Designing a minibinder against an archaeal dual specificity phosphatase

The target is a dual specificity protein phosphatase family protein from Euryarchaeota.

Target sequence: MIEVIDGLYVGDEQSCRRASGEDWRVVHACKHPCHQNAVGYKGSLPQDHPEYLTSKRDGDLYLNIVDMDRELSHEFTEPIVAATLEFVEEHLGEKQVLIHCNKGQSRSPALAMLYLAKRASEIPDESYADARQEFQDLYPRFQPGQGVDAYLRDYWSALE

Starting binder sequence: QPPPKKDTEVYVYAYDGKYYYVFEADGKYYYVVTSDPPDDDAEEALDFARHSRGAYPLADLRVRPRPLRRRLR

Predicted starting complex, target first:
């Protein structure tokens, strides 16, 4: 895992092994298996389930997010982004925070980049292109999937 | 895409580290593409479409994925 700013880490599915204990709070940016295991289901949840998009368990945040080739839906993705940025703001400074996904290339780096630009003022917020250029130096592994990339291009200015 | 029937079979194929979930709705075939491994729930393919701009018509597919020979229900 890579520390992108003091106390904030980005990683893959193996990073959770190193981010355990009282000093850590983790955002699990992966439906498979993390959100499924946390809520206790296989396949899919009904859309009216209270934890359909996000779930909190044992101080961690679990996200129903999948790398799709087609642009992510704003209706479902915006609440996931909002919950993640709020969670990082709440815990950073008192805890070490890890945001991870399966490969550590798309979902988790994208969420960390959004935090750095939108909340921390550590990278530019004026455009996705500007933010990504700076974030790429902090996290060289960043390689957004087509759906994540399209979402960030189309909705960057709408995200807060 | 039109909604598929409740008992629609979903076929899973793999190509270049991605998974293609193919299903029929109203006499036509559609697909969604994810990086996530297959699950045992056919309703999951429909859920993937909700998290994106929907499914593609199968006629738009320009690659020939390797079949996993899995059917989801």
């Amino acid at each position: 895992m890579i520390e992108v700013i003091d106390g904030l880490y980005v990683g893959d599915e193996q990073s959770c092994r190193r981010a355990s204990g009282e000093d850590w709070r983790v955002v699990h940016a992966c439906k498979h298996p993390c959100h499924q295991n946390a809520v206790g289901y296989k396949g899919s949840l009904p859309q009216d389930h209270p934890e359909y998009l996000t779930s909190k368990r044992d101080g961690d945040l679990y996200l129903n997010i999948v790398d799709m080739d087609r642009e992510l839906s704003h209706e479902f993705t915006e609440p996931i982004v909002a919950a993640t940025l709020e969670f990082v703001e709440e815990h950073l400074g008192e805890k070490q925070v890890l945001i991870h996904c399966n490969k550590g290339q798309s979902r988790s780096p994208a969420l960390a980049m959004l935090y750095l630009a939108k909340r921390a003022s550590e990278i530019p917020d004026e455009s996705y292109a500007d933010a990504r250029q700076e974030f790429q130096d902090l996290y060289p592994r960043f390689q957004p999937g087509q759906g994540v990339d399209a979402y960030l291009r189309d909705y960057w200015s709408a995200l807060e | 895409q039109p909604p598929p029937k409740k008992d629609t079979e979903v076929y899973v194929y793999a190509y270049d580290g991605k998974y293609y979930y193919v299903f029929e709705a109203d006499g036509k075939y559609y697909y969604v593409v994810t990086s996530d491994p297959p699950d045992d729930d056919a309703e999951e393919a429909l859920d993937f479409a909700r998290h994106s701009r929907g499914a593609y018509p199968l006629a738009d597919l320009r690659v020939r994925p390797r079949p996993l020979r899995r059917r989801l229900r």

All structures and effects on binding described here are computed estimates, untested by experiment.

Is binding lost with phenylalanine in place of the binder's His51 and valine in place of its Ala55? No, predicted binding improves, making this the best design so far. Phe51, on the binder's helix, gives up a hydrogen bond to target Tyr52 but still packs against that residue and target Phe76, adding Asn64 and Met68. Loop residue 55 loses its backbone bond to target Arg70. A nonpolar ring plausibly suits these largely hydrophobic neighbors, though neither mutation is tested alone.

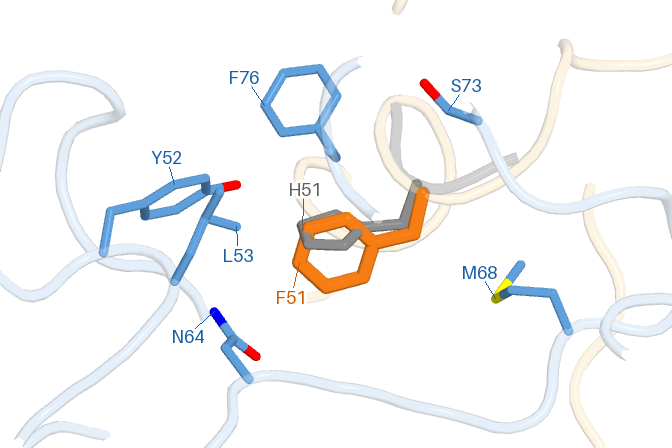
Phenylalanine (new, orange) replaces binder His51 (old, gray) near target Tyr52, Met68 and Phe76 (blue). These views use one predicted model apiece and draw its polar contacts as dashes; only those that persist from model to model count as bonds in the text.

Would asparagine in place of Asp41 and tyrosine in place of Phe48 disrupt binding? No, predicted binding looks undisturbed, and neither is adopted. Loop residue 41 loses touch with target Lys42 but stays against Gly43. On the helix, Tyr48 rests on target Val66 and Met68 as phenylalanine did, its hydroxyl finding no target partner.

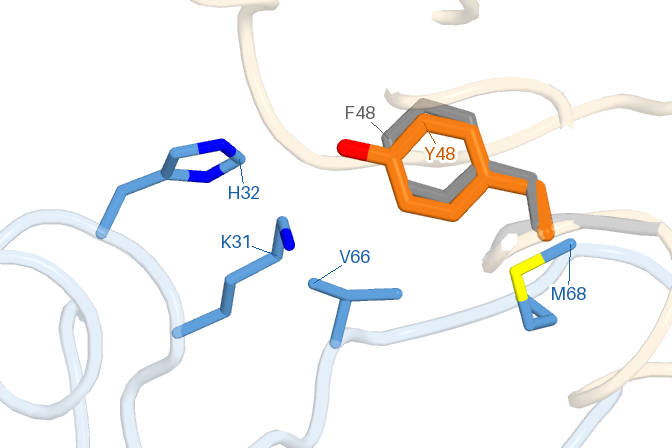
Tyrosine replaces binder Phe48 near target His32, Val66 and Met68.

Would asparagine in place of Asp41, with histidine in place of Phe51, help or hurt? Hurt, badly, the model predicts, and the binder has no reliable placement. Since Asn41 was just tolerated, suspicion falls on exchanging the phenyl ring for a smaller, more polar one.

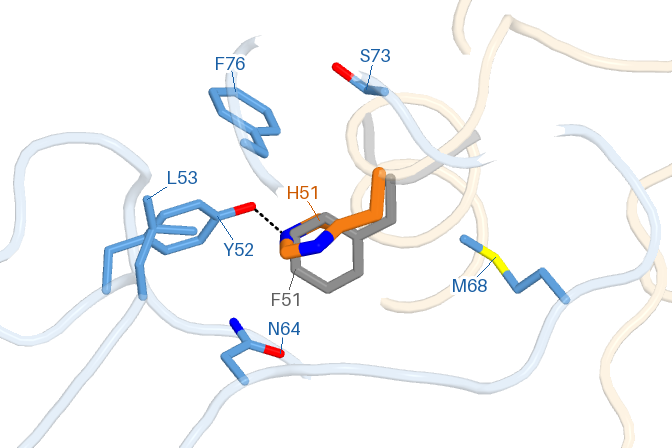
Histidine replaces binder Phe51 near target Tyr52, Leu53 and Phe76.

Is binding lost with alanine in place of Ser35 and lysine in place of Arg53? No, it is predicted to hold about level, so the best design so far stands. These loop residues keep their backbone hydrogen bonds, to target Asp67 and Glu71 respectively, and lysine preserves arginine's salt bridge to Glu71.

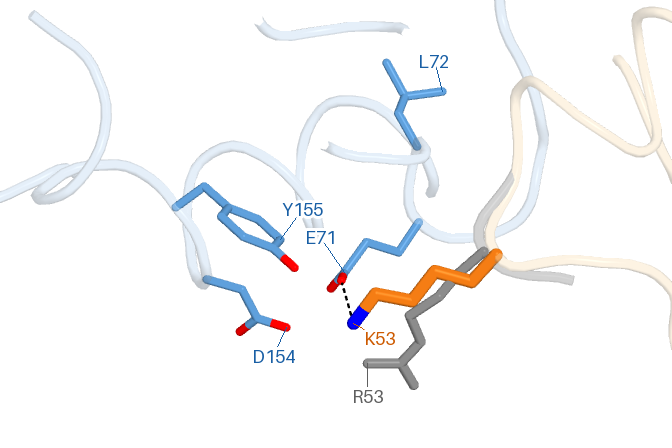
Lysine replaces binder Arg53 near target Glu71 and Leu72.

Would aspartate in place of Glu44 and tyrosine in place of Phe51 disrupt binding? Yes, predicted binding falls sharply, with no dependable bound structure. The shorter acid may miss the hydrogen bond Glu44 made from the helix to target His32, or tyrosine's hydroxyl may fit poorly where phenylalanine nestled.

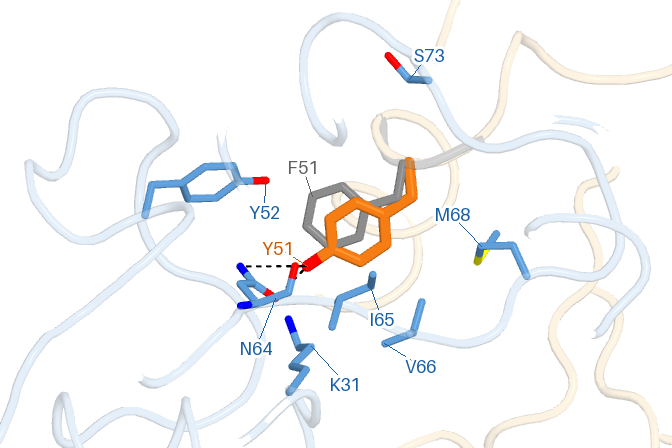
Tyrosine replaces binder Phe51 near target Tyr52, Asn64 and Met68.

Would asparagine in place of Asp41 and threonine in place of Glu44 help or hurt? Help, by prediction, and both carry forward. Asn41 keeps the contacts with target Lys42 and Gly43. Thr44 touches only Gly43, leaving target Lys31 and His32, while binder Asp39 picks up a hydrogen bond to His32. Removing two negative charges may ease repulsion in this acidic stretch of the binder.

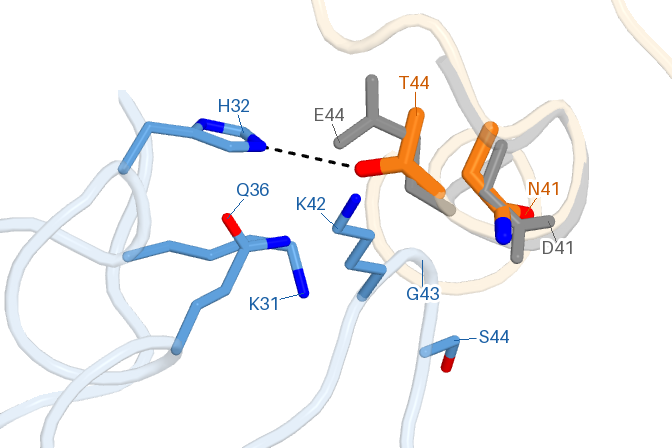
Threonine and asparagine replace binder Glu44 and Asp41 near target His32, Lys42 and Gly43.

Is binding lost with alanine in place of Val32, isoleucine in place of Thr34, tyrosine in place of Asn41 and glycine in place of Ser52? Yes, predicted binding declines steeply, and the binder's position becomes uncertain. Strand residues Val32 and Thr34 and loop residue Ser52 all touched target Met68, so the changes may unsettle the packing around it. Isoleucine also lacks threonine's hydroxyl for bonding to the backbone of target Asp67.

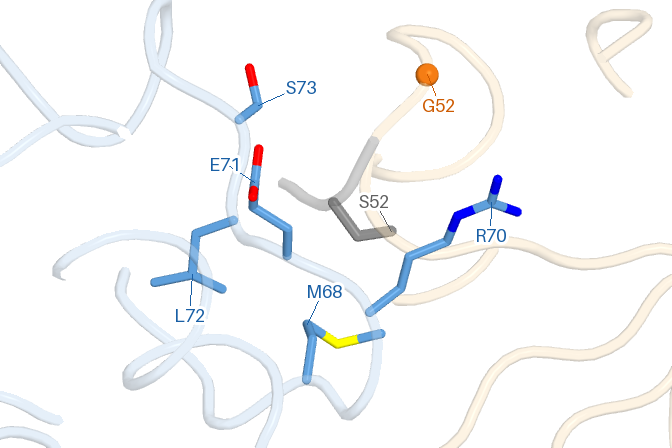
Glycine replaces binder Ser52 near target Met68 and Arg70, overlaid on the earlier design's position.

Would leucine in place of both Asp39 and Phe51 disrupt binding? Yes, severely in the model, which cannot place the binder with confidence. Leucine's side chain cannot make the hydrogen bonds that loop residue Asp39 formed with target His32 and Gln36. At position 51 it is hydrophobic but offers no flat ring to target Tyr52 and Phe76. Either loss could matter.

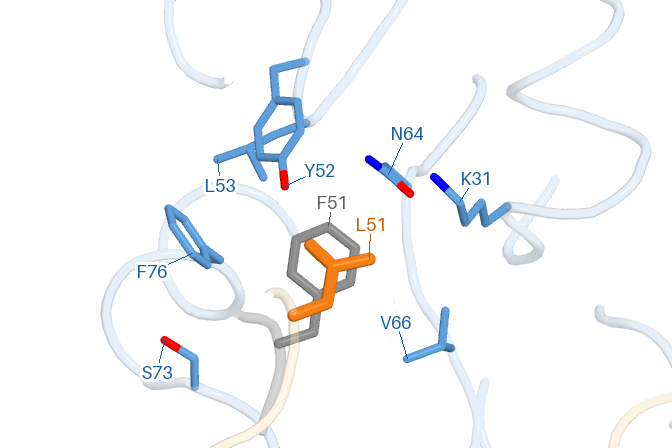
Leucine replaces binder Phe51 near target Tyr52, Leu53 and Phe76.

Would glutamate in place of Gly54 and aspartate in place of Tyr56 help or hurt? Hurt, with a large predicted loss. In this loop, Tyr56 lay against target Arg70 and Gly54 grazed it, whereas neither acid makes a lasting target contact. Opposite charge alone seems a poor substitute for a ring beside that arginine.

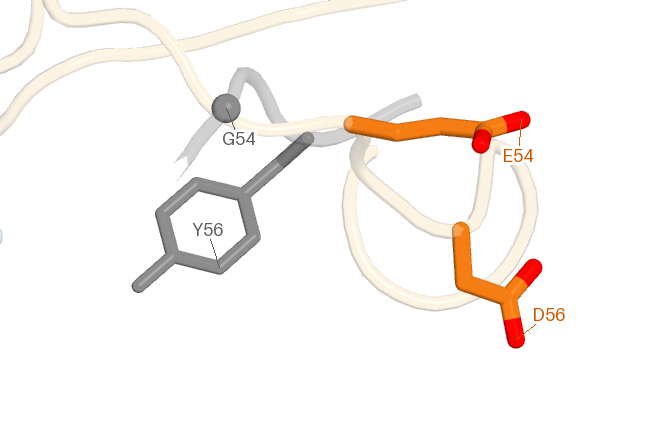
Aspartate and glutamate replace binder Tyr56 and Gly54, with the old binder overlaid on the new position.

Is binding lost with lysine in place of Pro37 and aspartate in place of Ser52? Yes, predicted binding drops heavily, and no trustworthy complex emerges. Pro37 touched target His32 and may have stiffened its own loop. Aspartate puts a charge where serine fitted against target Met68 and Arg70, possibly too near the methionine or target Glu71.

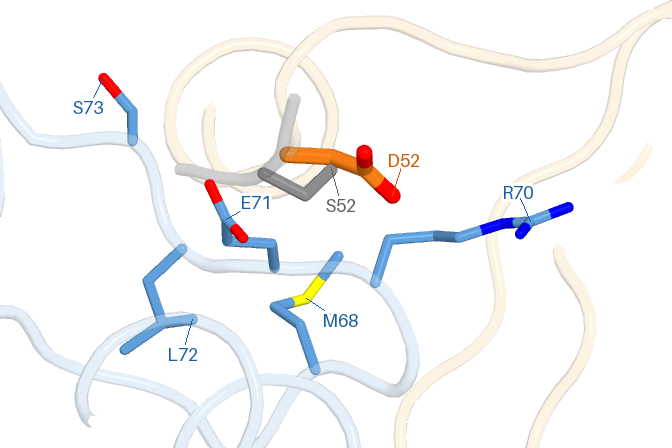
Aspartate replaces binder Ser52 near target Met68, Arg70 and Glu71.

Would asparagine in place of Val32 and tyrosine in place of Phe51 disrupt binding? Yes, predicted binding is much weaker. Asn32 still touches target Met68, but with a polar group. Tyr51 gains hydrogen bonds to target Lys31 and Asn64 yet loses contact with Tyr52 and Leu53, while binder Asp47 loses its own bond to Asn64. The hydroxyl may compete for partners and draw the ring out of place.

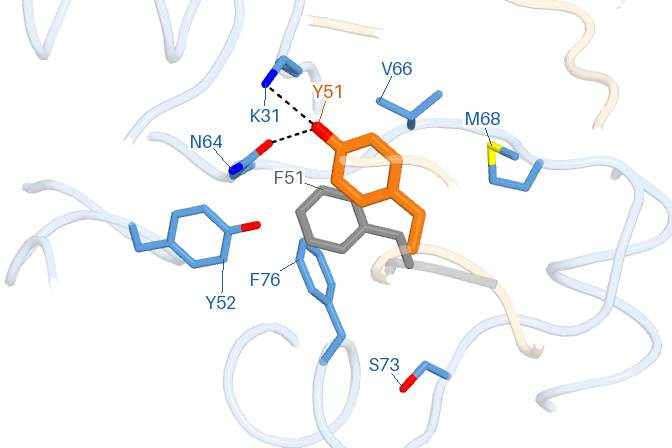
Tyrosine replaces binder Phe51 near target Lys31, Tyr52 and Asn64.

Would isoleucine in place of Pro3, serine in place of Glu43, tyrosine in place of Phe48 and alanine in place of Arg53 help or hurt? Help, the model predicts, and all four are kept. Ser43, on the helix, trades contact with target Gly43 for hydrogen bonds to Ser44. Tyr48 now hydrogen bonds to target His32 while still covering Val66 and Met68. Ala53 gives up the salt bridge to target Glu71 but retains the backbone bond, suggesting the charge is dispensable. Residue 3 stays off the interface, and no single mutation can be credited.

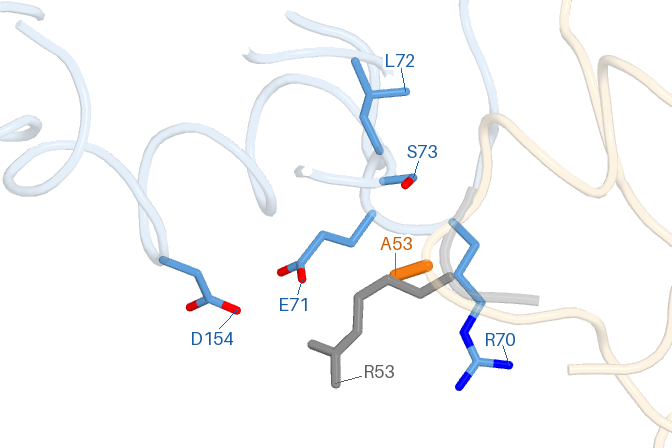
Alanine replaces binder Arg53 near target Arg70, Glu71 and Leu72.

Is binding lost with tyrosine in place of Phe23 and lysine in place of Tyr29? No, predicted binding strengthens, and this becomes the best design so far. Neither strand position touches the target consistently, before or after, so their contacts do not explain the gain. Elsewhere, binder Asp39 regains a hydrogen bond to target His32.

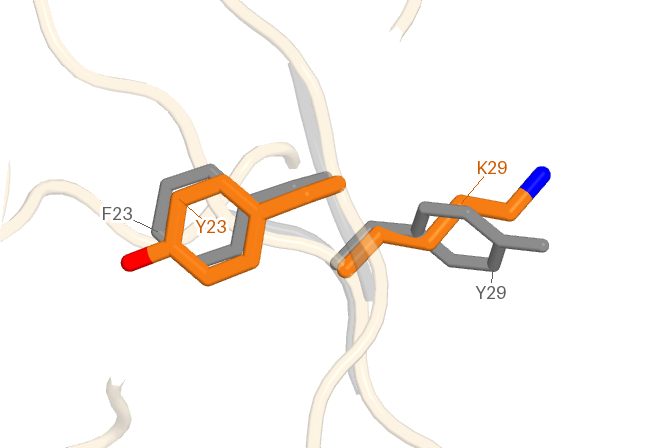
Tyrosine and lysine replace binder Phe23 and Tyr29, with no target residue nearby.

Would proline in place of Asp36, glutamate in place of Asp39, valine in place of Phe51 and methionine in place of Ala53 disrupt binding? Yes, predicted binding suffers greatly, leaving no credible bound arrangement. Proline removes loop residue Asp36's salt bridge to target Arg107, and valine is probably too small to replace the ring. The longer side chains at 39 and 53 may also contribute.

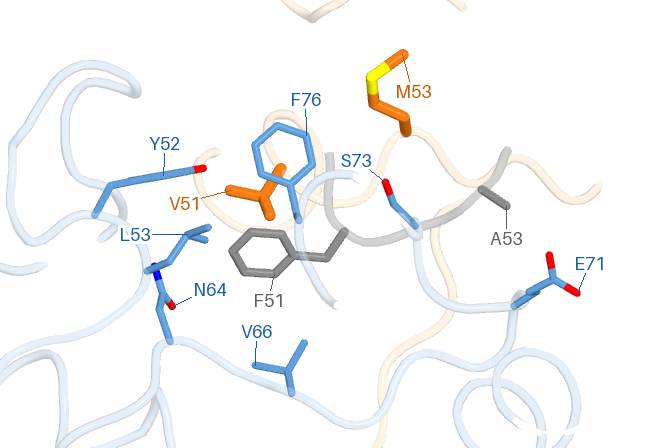
Valine and methionine replace binder Phe51 and Ala53 near target Tyr52, Glu71 and Phe76, overlaid on the earlier design's position.

Would methionine in place of Lys18 and leucine in place of Asp47 help or hurt? Hurt, by a wide predicted margin, and the binder finds no convincing position. Strand residue Lys18 paired with target Asp69 and hydrogen bonded to Gln146. Helix residue Asp47 paired with target Lys31 and hydrogen bonded to Tyr52. Nonpolar side chains can replace none of these bonds.

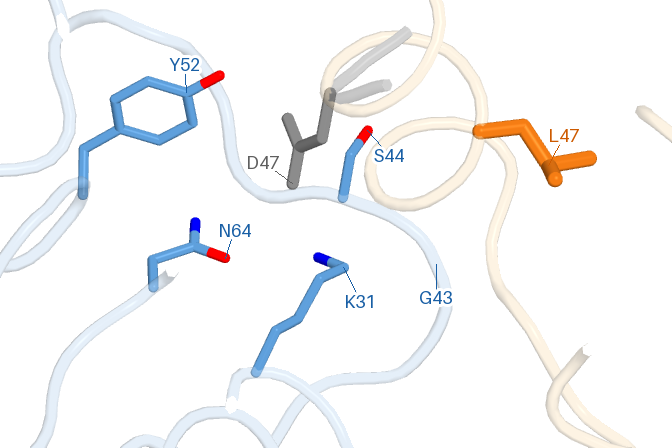
Leucine replaces binder Asp47 near target Lys31, Ser44 and Tyr52, overlaid on the earlier design's position.

Is binding lost with tryptophan in place of Gly54 and histidine in place of Tyr56? Yes, predicted binding declines. Trp54 reaches target Glu71, and His56 stays against Arg70, bonding to it instead of Asp69. However, binder Lys18 loses its bond to target Gln146. The added bulk or the smaller ring may shift the fit.

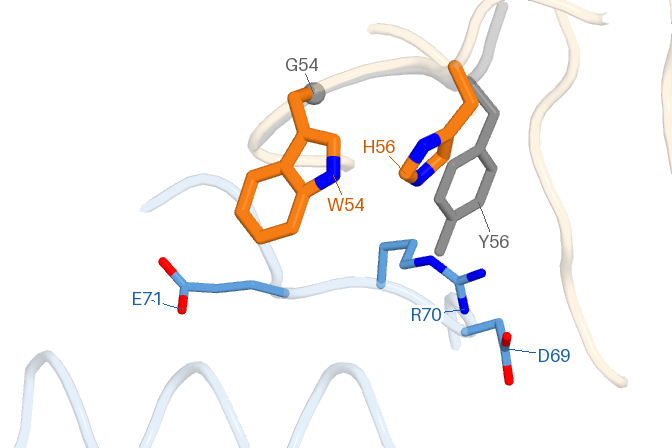
Histidine and tryptophan replace binder Tyr56 and Gly54 near target Asp69, Arg70 and Glu71.

Would asparagine in place of Ser35 and histidine in place of Arg50 disrupt binding? Yes, predicted binding weakens greatly. Asn35 adds bonds to target Asp67 and Lys103, but neighboring binder Thr34 loses its bond to Asp67. On the helix, His50 bonds to target Gln47 rather than Tyr52, perhaps lacking arginine's reach. These exchanges do not readily explain so large a drop.

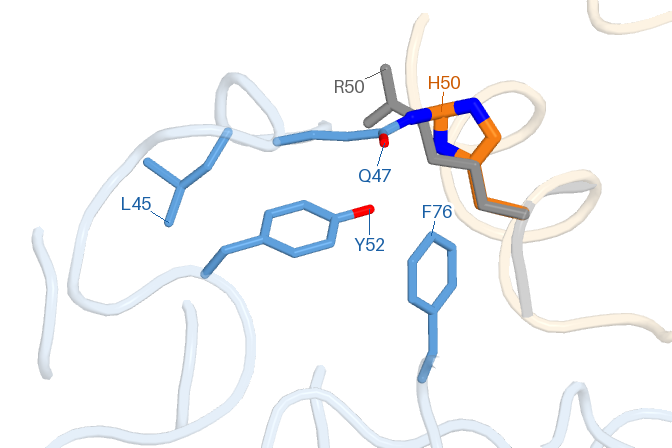
Histidine replaces binder Arg50 near target Gln47, Tyr52 and Phe76.

The best design overall is the one that introduced Tyr23 and Lys29. It also carries Ile3, Asn41, Ser43, Thr44, Tyr48, Phe51, Ala53 and Val55, and is predicted to bind far better than the starting design, with a confidently modeled interface.

Final binder sequence: QPIPKKDTEVYVYAYDGKYYYVYEADGKKYYVVTSDPPDDNASTALDYARFSAGVYPLADLRVRPRPLRRRLR

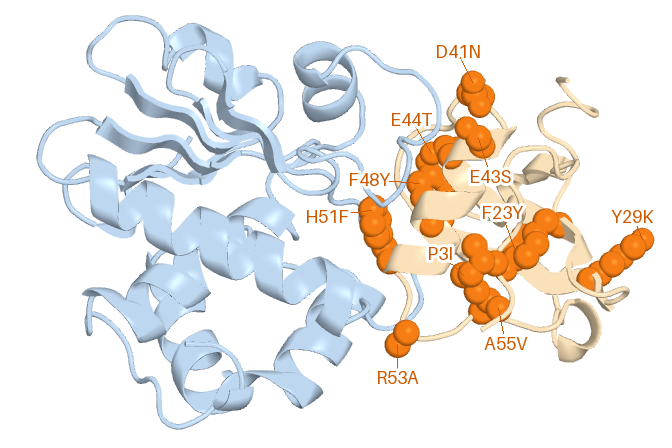
The final complex shows the target in pale blue, the binder in pale orange and the changed side chains as orange spheres.

The predictions favor phenylalanine at binder position 51, against target Tyr52, Leu53 and Phe76, and an aromatic ring at 48, over target Val66 and Met68. Binder Val32 and Thr34 also pack against Met68, and Tyr56 lies against target Arg70. Backbone hydrogen bonds join binder positions 33, 35, 51 and 53 to target Asp69, Asp67, Ser73 and Glu71, respectively.

Around this core, the predictions favor keeping binder Lys18, Asp36 and Asp47 opposite target Asp69, Arg107 and Lys31, with binder Asp39 bonding to target His32 and Gln36, and binder Arg50 to target Tyr52. Small, neutral polar side chains suit binder positions 41, 43 and 44. The predictions discourage replacing Phe51, removing those charge pairs, or putting acids at 52, 54 and 56, although every mutation was tried in combination, so individual effects remain inferences.